The target was an acyl-CoA thioester hydrolase from Hyphomicrobiales.

Target sequence (residues unprefixed): MNDPLGGRMDGVRHIMTLRIYYEDTDFSGAVYHASYLRFLERARTEILRAIGFDHRHLYETKREGFVVRRMTIDYLKPARMDDVVAVVTSAESVKAASLVLRQTVVRDGETLVTALAQCAYLRHGRPARMPERMRREMMRTE

Starting antibody Fv (heavy chain H:, light chain L:, each numbered sequentially): VH: QVQLKQSGPGLVQPSQSLSITCTVSGFFLSKKGFHWVRQSPGKGLEWLGVIKSRGTSLYNTPFTSRLSINKDNSKSQVFFKMNSLQSNDTAIYYCARLVITDSREENYWGQGTLVTVSA VL: DILLTQSPVILSVSPGERVSFSCRASQSIDNSLHWYQQRTNGSPRLLIKYASQSFSGIPSRFSGSGSGTDFTLSINSVESEDIADYYCQQVYELPLTFGAGTKLELK

All structures and outcomes described here were computed rather than measured by experiment.

The first step combined H:Thr101Trp and L:Ser32Gln, under which the interface was predicted to become much weaker. H:Thr101, in CDR-H3, had rested against target Arg136, Met139 and Arg140, while L:Ser32, in CDR-L1, had only grazed the helix bearing Glu132, Arg135 and Arg136. The variant could not be placed reliably on the target. Both substitutions added bulk, so crowding was plausible, but their effects could not be separated.

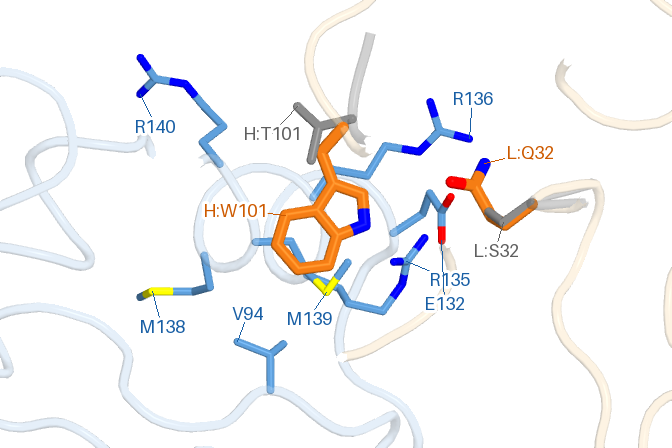
H:Thr101Trp and L:Ser32Gln laid onto the earlier pose near Arg135, Arg136, Met139 and Arg140, with old side chains gray, new ones orange and target residues blue. Only one of the repeated predictions is pictured each time, with dashes for its possible hydrogen bonds; the text counts only contacts that most of the models share.

The H:Leu58Gln, L:Tyr50Gln variant was built from the running best, still the starting design, and was predicted to be by far the weaker binder. H:Leu58, in CDR-H2, had lain against Glu92 on a target strand, and L:Tyr50, in CDR-L2, had brushed Arg136. With flexible, polar glutamines in place of the aliphatic and aromatic side chains, no dependable binding mode emerged. Either substitution could have been responsible.

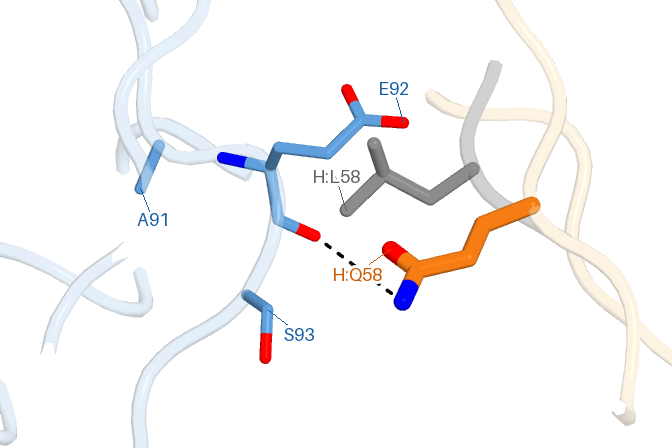
H:Leu58Gln shown with target Ala91, Glu92 and Ser93.

For the variant with H:Ser53Pro and L:Ser28Leu, the computed affinity declined steeply. Both serines had worked through their main chains: H:Ser53 was hydrogen-bonded to the backbone of Thr141, and L:Ser28 to Arg129. H:Ser53 had also touched Glu142. The modelled complex became uncertain. Proline, which lacks an amide hydrogen, was a natural suspect, although this pair alone could not establish that.

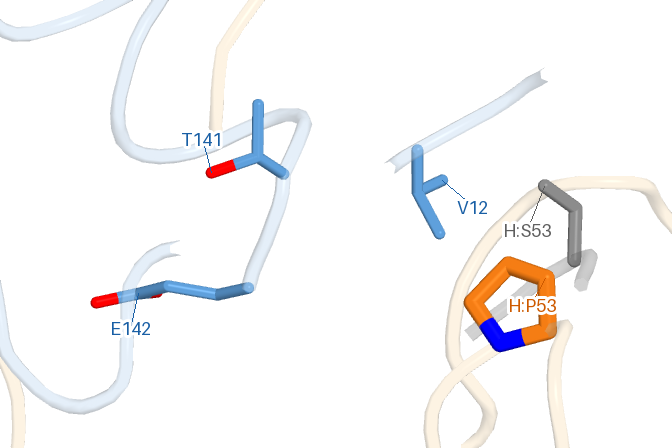
H:Ser53Pro shown with target Val12, Thr141 and Glu142.

With H:Lys52Gln and H:Arg54Tyr, both in CDR-H2, predicted binding deteriorated sharply relative to the running best. The glutamine still lay against Val12 and Thr141 but lacked the lysine's hydrogen bond to the Ala91 backbone. The tyrosine traded a salt bridge with Asp10 for a hydrogen bond and reached Arg13. Although new contacts formed elsewhere, the backbone bonds from H:Gly33 to Glu142 and from H:Ser53 to Thr141 disappeared. Together, the substitutions seemed to have disturbed the hold on the target's C-terminal end.

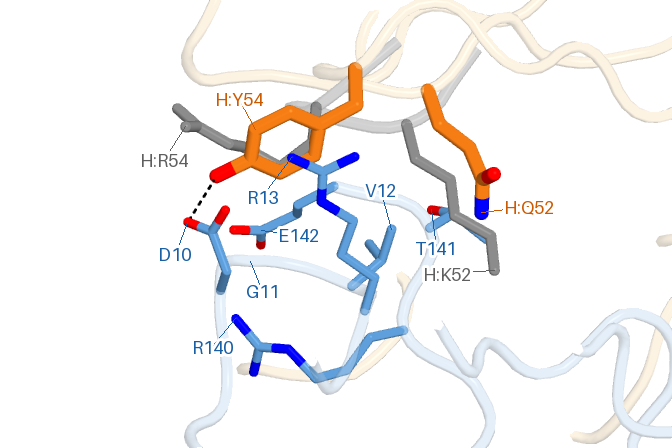
H:Lys52Gln and H:Arg54Tyr shown with target Asp10, Val12, Arg13 and Thr141.

Under H:Asp102Glu, the modelled interface became neither appreciably stronger nor weaker. This CDR-H3 position made no persistent contact with the target as either residue. Lengthening the side chain by one methylene while keeping its charge apparently mattered little, and the starting design was retained.

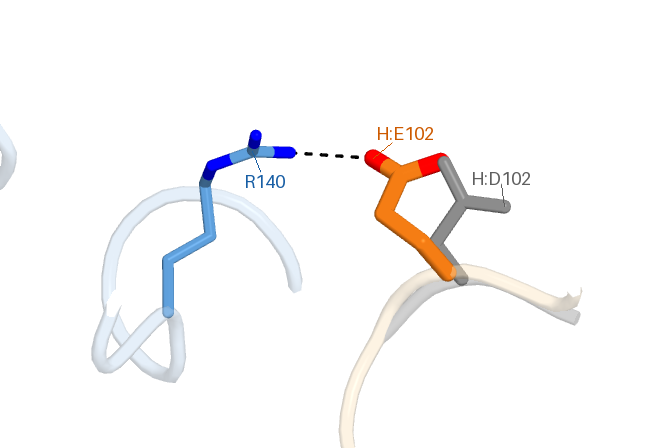
H:Asp102Glu shown with target Arg140.

The next variant carried H:Leu58Ala alone and was predicted to be the stronger binder. Alanine still touched Glu92, and neighbouring residues gained contacts: H:Arg54 with Arg13, and H:Thr56 with Arg13 and Ser90. The smaller side chain may have let CDR-H2 settle closer to the target's strands. This apparently outweighed the loss of the salt bridge from L:Glu93 to Lys95, along with the packing of H:Ser53 on Glu142 and L:Tyr92 on Arg129. The variant became the running best.

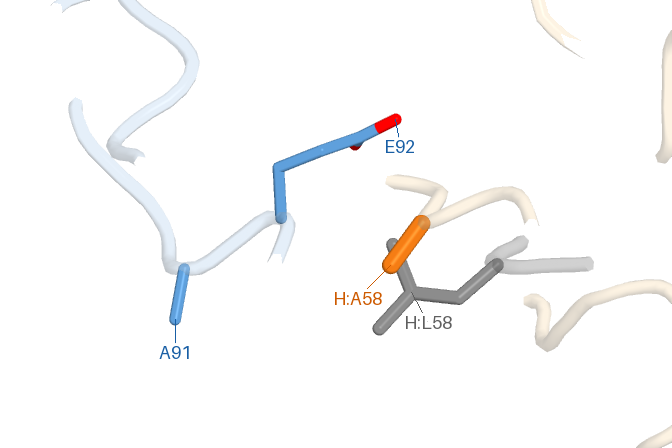
H:Leu58Ala shown with target Ala91 and Glu92.

For H:Ser53Pro, now made on its own, the expected affinity fell drastically. The serine's backbone had paired with that of Thr141, whereas the proline variant had no trustworthy placement on the target. Proline cannot donate a backbone hydrogen bond and restricts the shape of a loop, and either property could have spoiled the pairing. This substitution was probably enough to account for the earlier result with L:Ser28Leu.

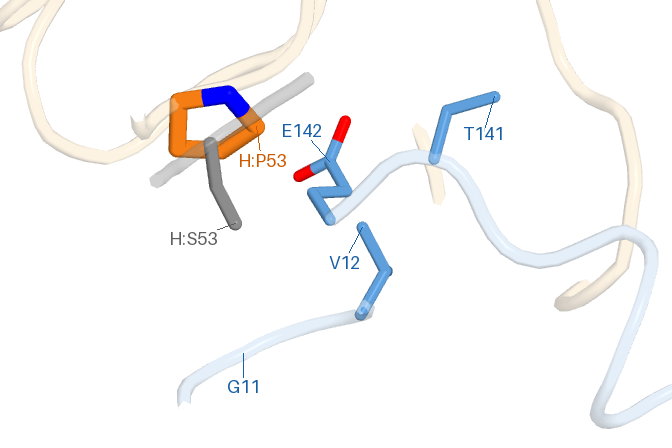
H:Ser53Pro shown with target Gly11, Val12, Thr141 and Glu142.

With L:Ser28Gly and L:Val91Pro, computed binding deteriorated. Glycine kept the backbone hydrogen bond to Arg129, and proline, like valine, only skimmed Arg135 and Met139. The visible loss lay further along CDR-L3, where L:Leu94 no longer packed against target Val94. A change in loop shape or flexibility might have been the cause, but the contacts did not single out either substitution.

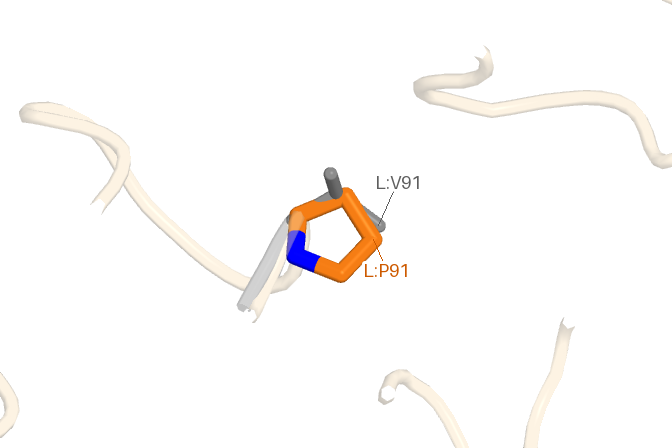
L:Val91Pro in close-up, with no target residue near enough to be drawn.

Under L:Glu93Arg, the interface was expected to become much weaker. The glutamate, in CDR-L3, had lain against Val94 and Lys95 and hydrogen-bonded to the backbone of Ala96. With arginine, the model offered no reliable arrangement of the complex. A carboxylate can accept a hydrogen bond from a backbone amide, which arginine's side chain cannot, and the new positive charge would also have faced Lys95.

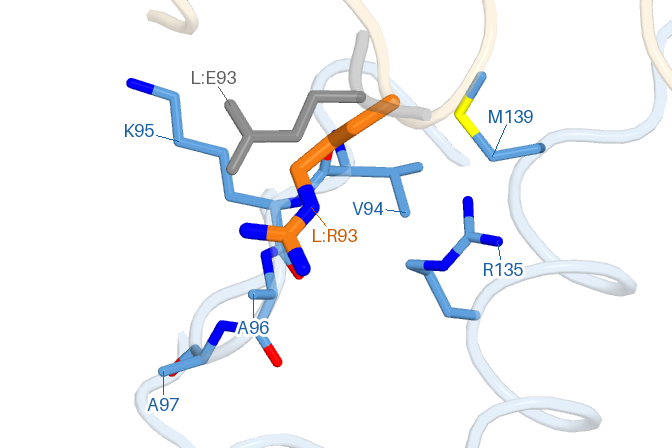
L:Glu93Arg laid onto the earlier pose near target Val94, Lys95, Ala96 and Arg135.

The L:Glu93Tyr variant, also built from the running best, was predicted to bind far more weakly, and its position on the target was likewise uncertain. Because tyrosine is neutral, charge repulsion could not explain both results. Both replacements were larger than glutamate and lacked its carboxylate, suggesting that the site needed a modestly sized acceptor for the Ala96 backbone.

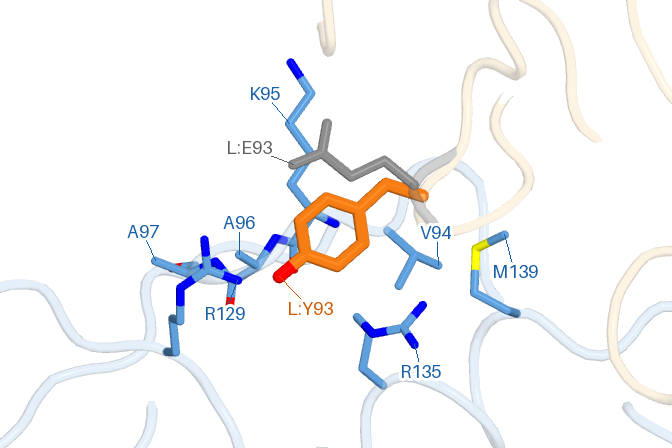
L:Glu93Tyr laid onto the earlier pose near target Lys95, Ala96, Arg129 and Arg135.

For H:Thr101Gln together with L:Leu96Arg, the modelled affinity declined severely. H:Thr101 had sat against Met139 and Arg140, and L:Leu96, in CDR-L3, had lightly touched Met139. No well-defined complex was obtained. Long polar side chains may have been poorly suited to the surroundings of a nonpolar methionine, although neither substitution was tested alone.

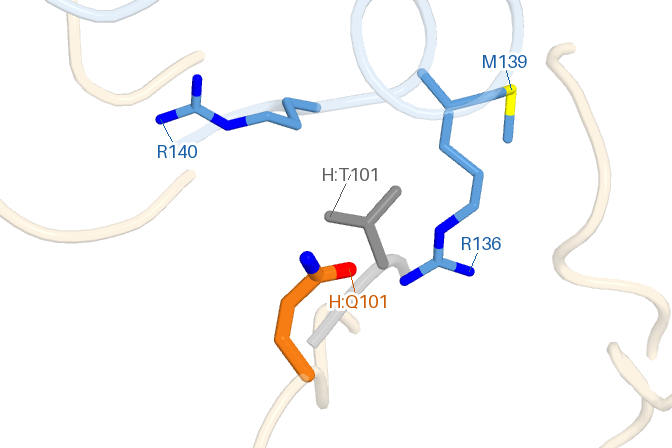
H:Thr101Gln laid onto the earlier pose near target Arg136, Met139 and Arg140.

With H:Tyr59Asn and L:Tyr92Asp, predicted binding fell far below that of the running best. H:Tyr59, in CDR-H2, had formed a backbone hydrogen bond to Glu92. L:Tyr92, in CDR-L3, had packed against Ala96 and Arg135, hydrogen-bonded to Arg129 and bonded to Arg135 through its backbone. The variant could not be positioned with any assurance. An aspartate might seem a good partner for arginines, but it lacks the reach and broad surface of tyrosine. The simultaneous heavy-chain substitution left that explanation tentative.

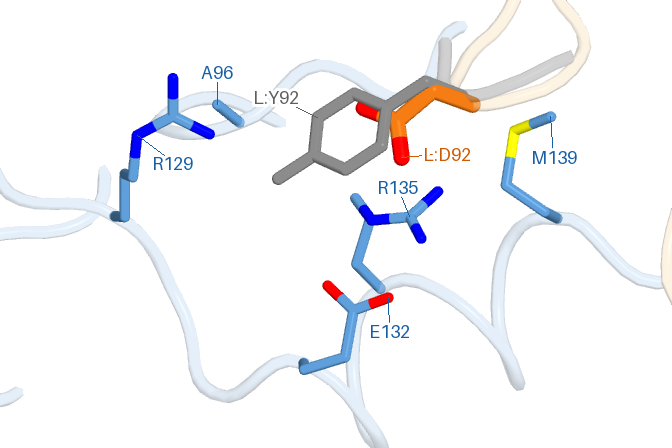
L:Tyr92Asp laid onto the earlier pose near target Ala96, Arg129, Glu132 and Arg135.

Under H:Val50Trp, the computed interface became much weaker. The valine, at the base of CDR-H2, had packed against Thr141. Tryptophan did so too and also reached Met139, while H:Ser53 and L:Tyr92 gained contacts. However, H:Thr56 left Arg13 and Ser90, and H:Tyr59 lost its bond to Glu92. The large ring may have wedged the loop away from the target's strands.

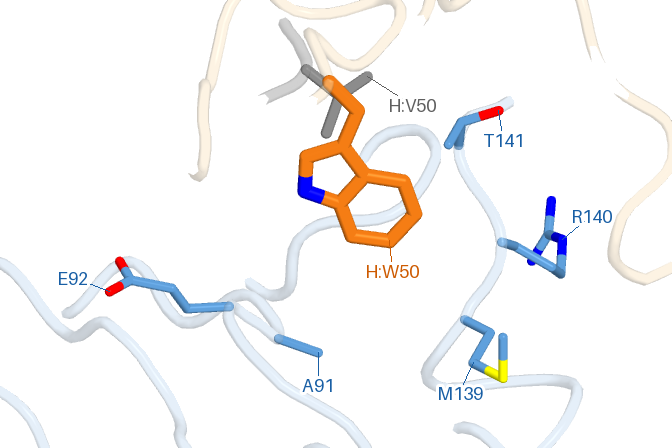
H:Val50Trp shown with target Ala91, Glu92, Met139 and Thr141.

The H:Val50Asn variant was modelled as a far weaker binder than the running best. Asparagine scarcely reached Thr141, and L:Leu94 lost both its backbone hydrogen bond to Ser93 and its packing against Ser93 and Val94. Taken with the tryptophan result, this suggested that the position called for a compact, nonpolar side chain that filled the space beside Thr141 without overfilling it.

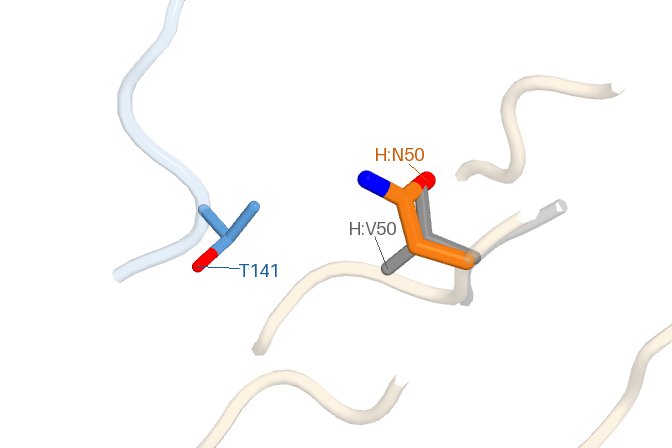
H:Val50Asn shown with target Thr141.

For H:Ala58Val, the predicted affinity declined. Valine still touched Glu92, but the contacts largely reverted to those seen with leucine. The salt bridge from L:Glu93 to Lys95 returned, while H:Thr56 lost Arg13 and Ser90, and H:Tyr59 lost its bond to Glu92. This supported the inference that small size was alanine's advantage, and that a close approach of CDR-H2 was worth more than that salt bridge.

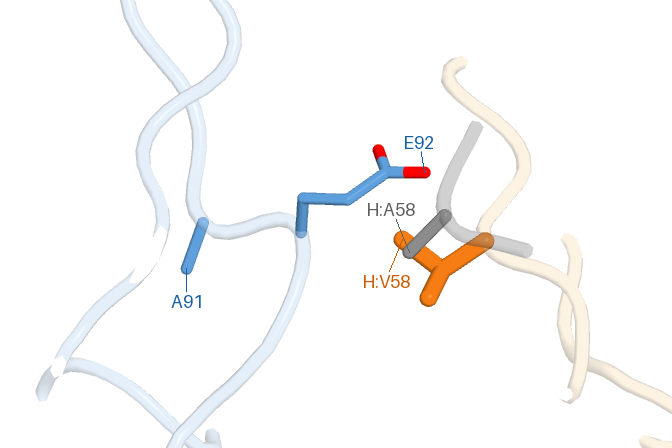
H:Ala58Val shown with target Ala91 and Glu92.

With H:Arg54Gly and L:Ser32Gln, predicted binding improved on the running best. Glycine gave up the salt bridge to Asp10 but formed a backbone hydrogen bond to Arg13. Next to it, H:Ser53 gained a hydrogen bond to the Val12 backbone and touched Glu142 again. L:Gln32, like the serine before it, only grazed Arg135. The new contacts suggested that glycine let the loop fit more closely, although neither substitution was isolated. Both were carried forward. The tolerance of L:Gln32 here also made H:Thr101Trp the likelier cause of the first step's result, though the backgrounds differed.

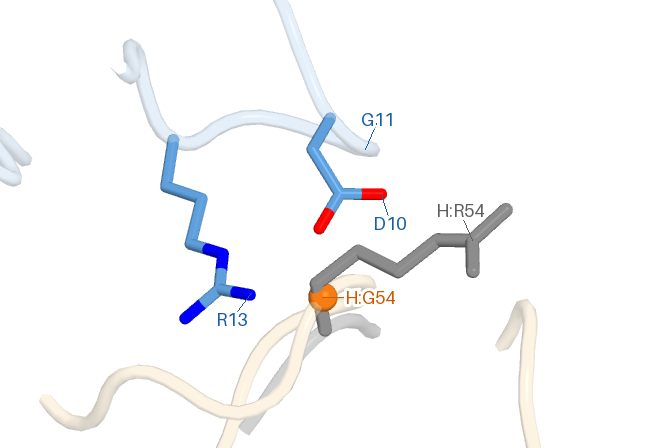
H:Arg54Gly shown with target Asp10, Gly11 and Arg13.

This design, carrying H:Arg54Gly, H:Leu58Ala and L:Ser32Gln, was the best overall. Its interface was modelled with confidence, and it was predicted to bind far better than the starting antibody.

Final sequence: VH: QVQLKQSGPGLVQPSQSLSITCTVSGFFLSKKGFHWVRQSPGKGLEWLGVIKSGGTSAYNTPFTSRLSINKDNSKSQVFFKMNSLQSNDTAIYYCARLVITDSREENYWGQGTLVTVSA VL: DILLTQSPVILSVSPGERVSFSCRASQSIDNQLHWYQQRTNGSPRLLIKYASQSFSGIPSRFSGSGSGTDFTLSINSVESEDIADYYCQQVYELPLTFGAGTKLELK

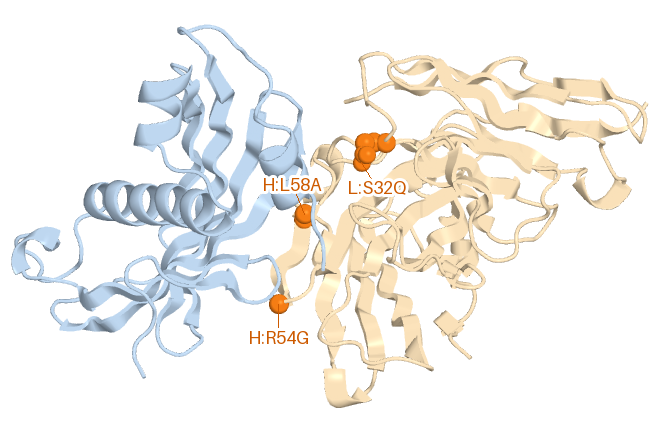
The whole final complex, with the target pale blue, the binder pale orange and the side chains that differ from the start as orange spheres.

The predictions favored a binder that brought its backbone close to the target. Against Val12, Arg13 and the strand from Ser90 to Glu92, this meant a trim CDR-H2, with alanine at H:58 and, less certainly, glycine at H:54, alongside the retained H:Lys52 and H:Thr56. At the target's C-terminal end, they favored compact, nonpolar H:Val50 against Thr141 and H:Ser53 with its backbone free to pair. H:Gly33 and H:Arg97 held Glu142, and H:Ile100 and H:Thr101 covered Met139. In the light chain, the favored design kept the carboxylate of L:Glu93 by Lys95 and Ala96, the ring of L:Tyr92 against Ala96 and Arg135, and L:Leu94 along Ser93 and Val94.

The predictions disfavored proline at H:53, bulky or polar replacements at H:50, larger side chains at H:58, and arginine or tyrosine at L:93. Enlarging H:Thr101 and removing the ring of L:Tyr92 also fared poorly, though only paired substitutions tested them. The salt bridges from H:Arg54 to Asp10 and from L:Glu93 to Lys95 appeared expendable when a closer fit took their place.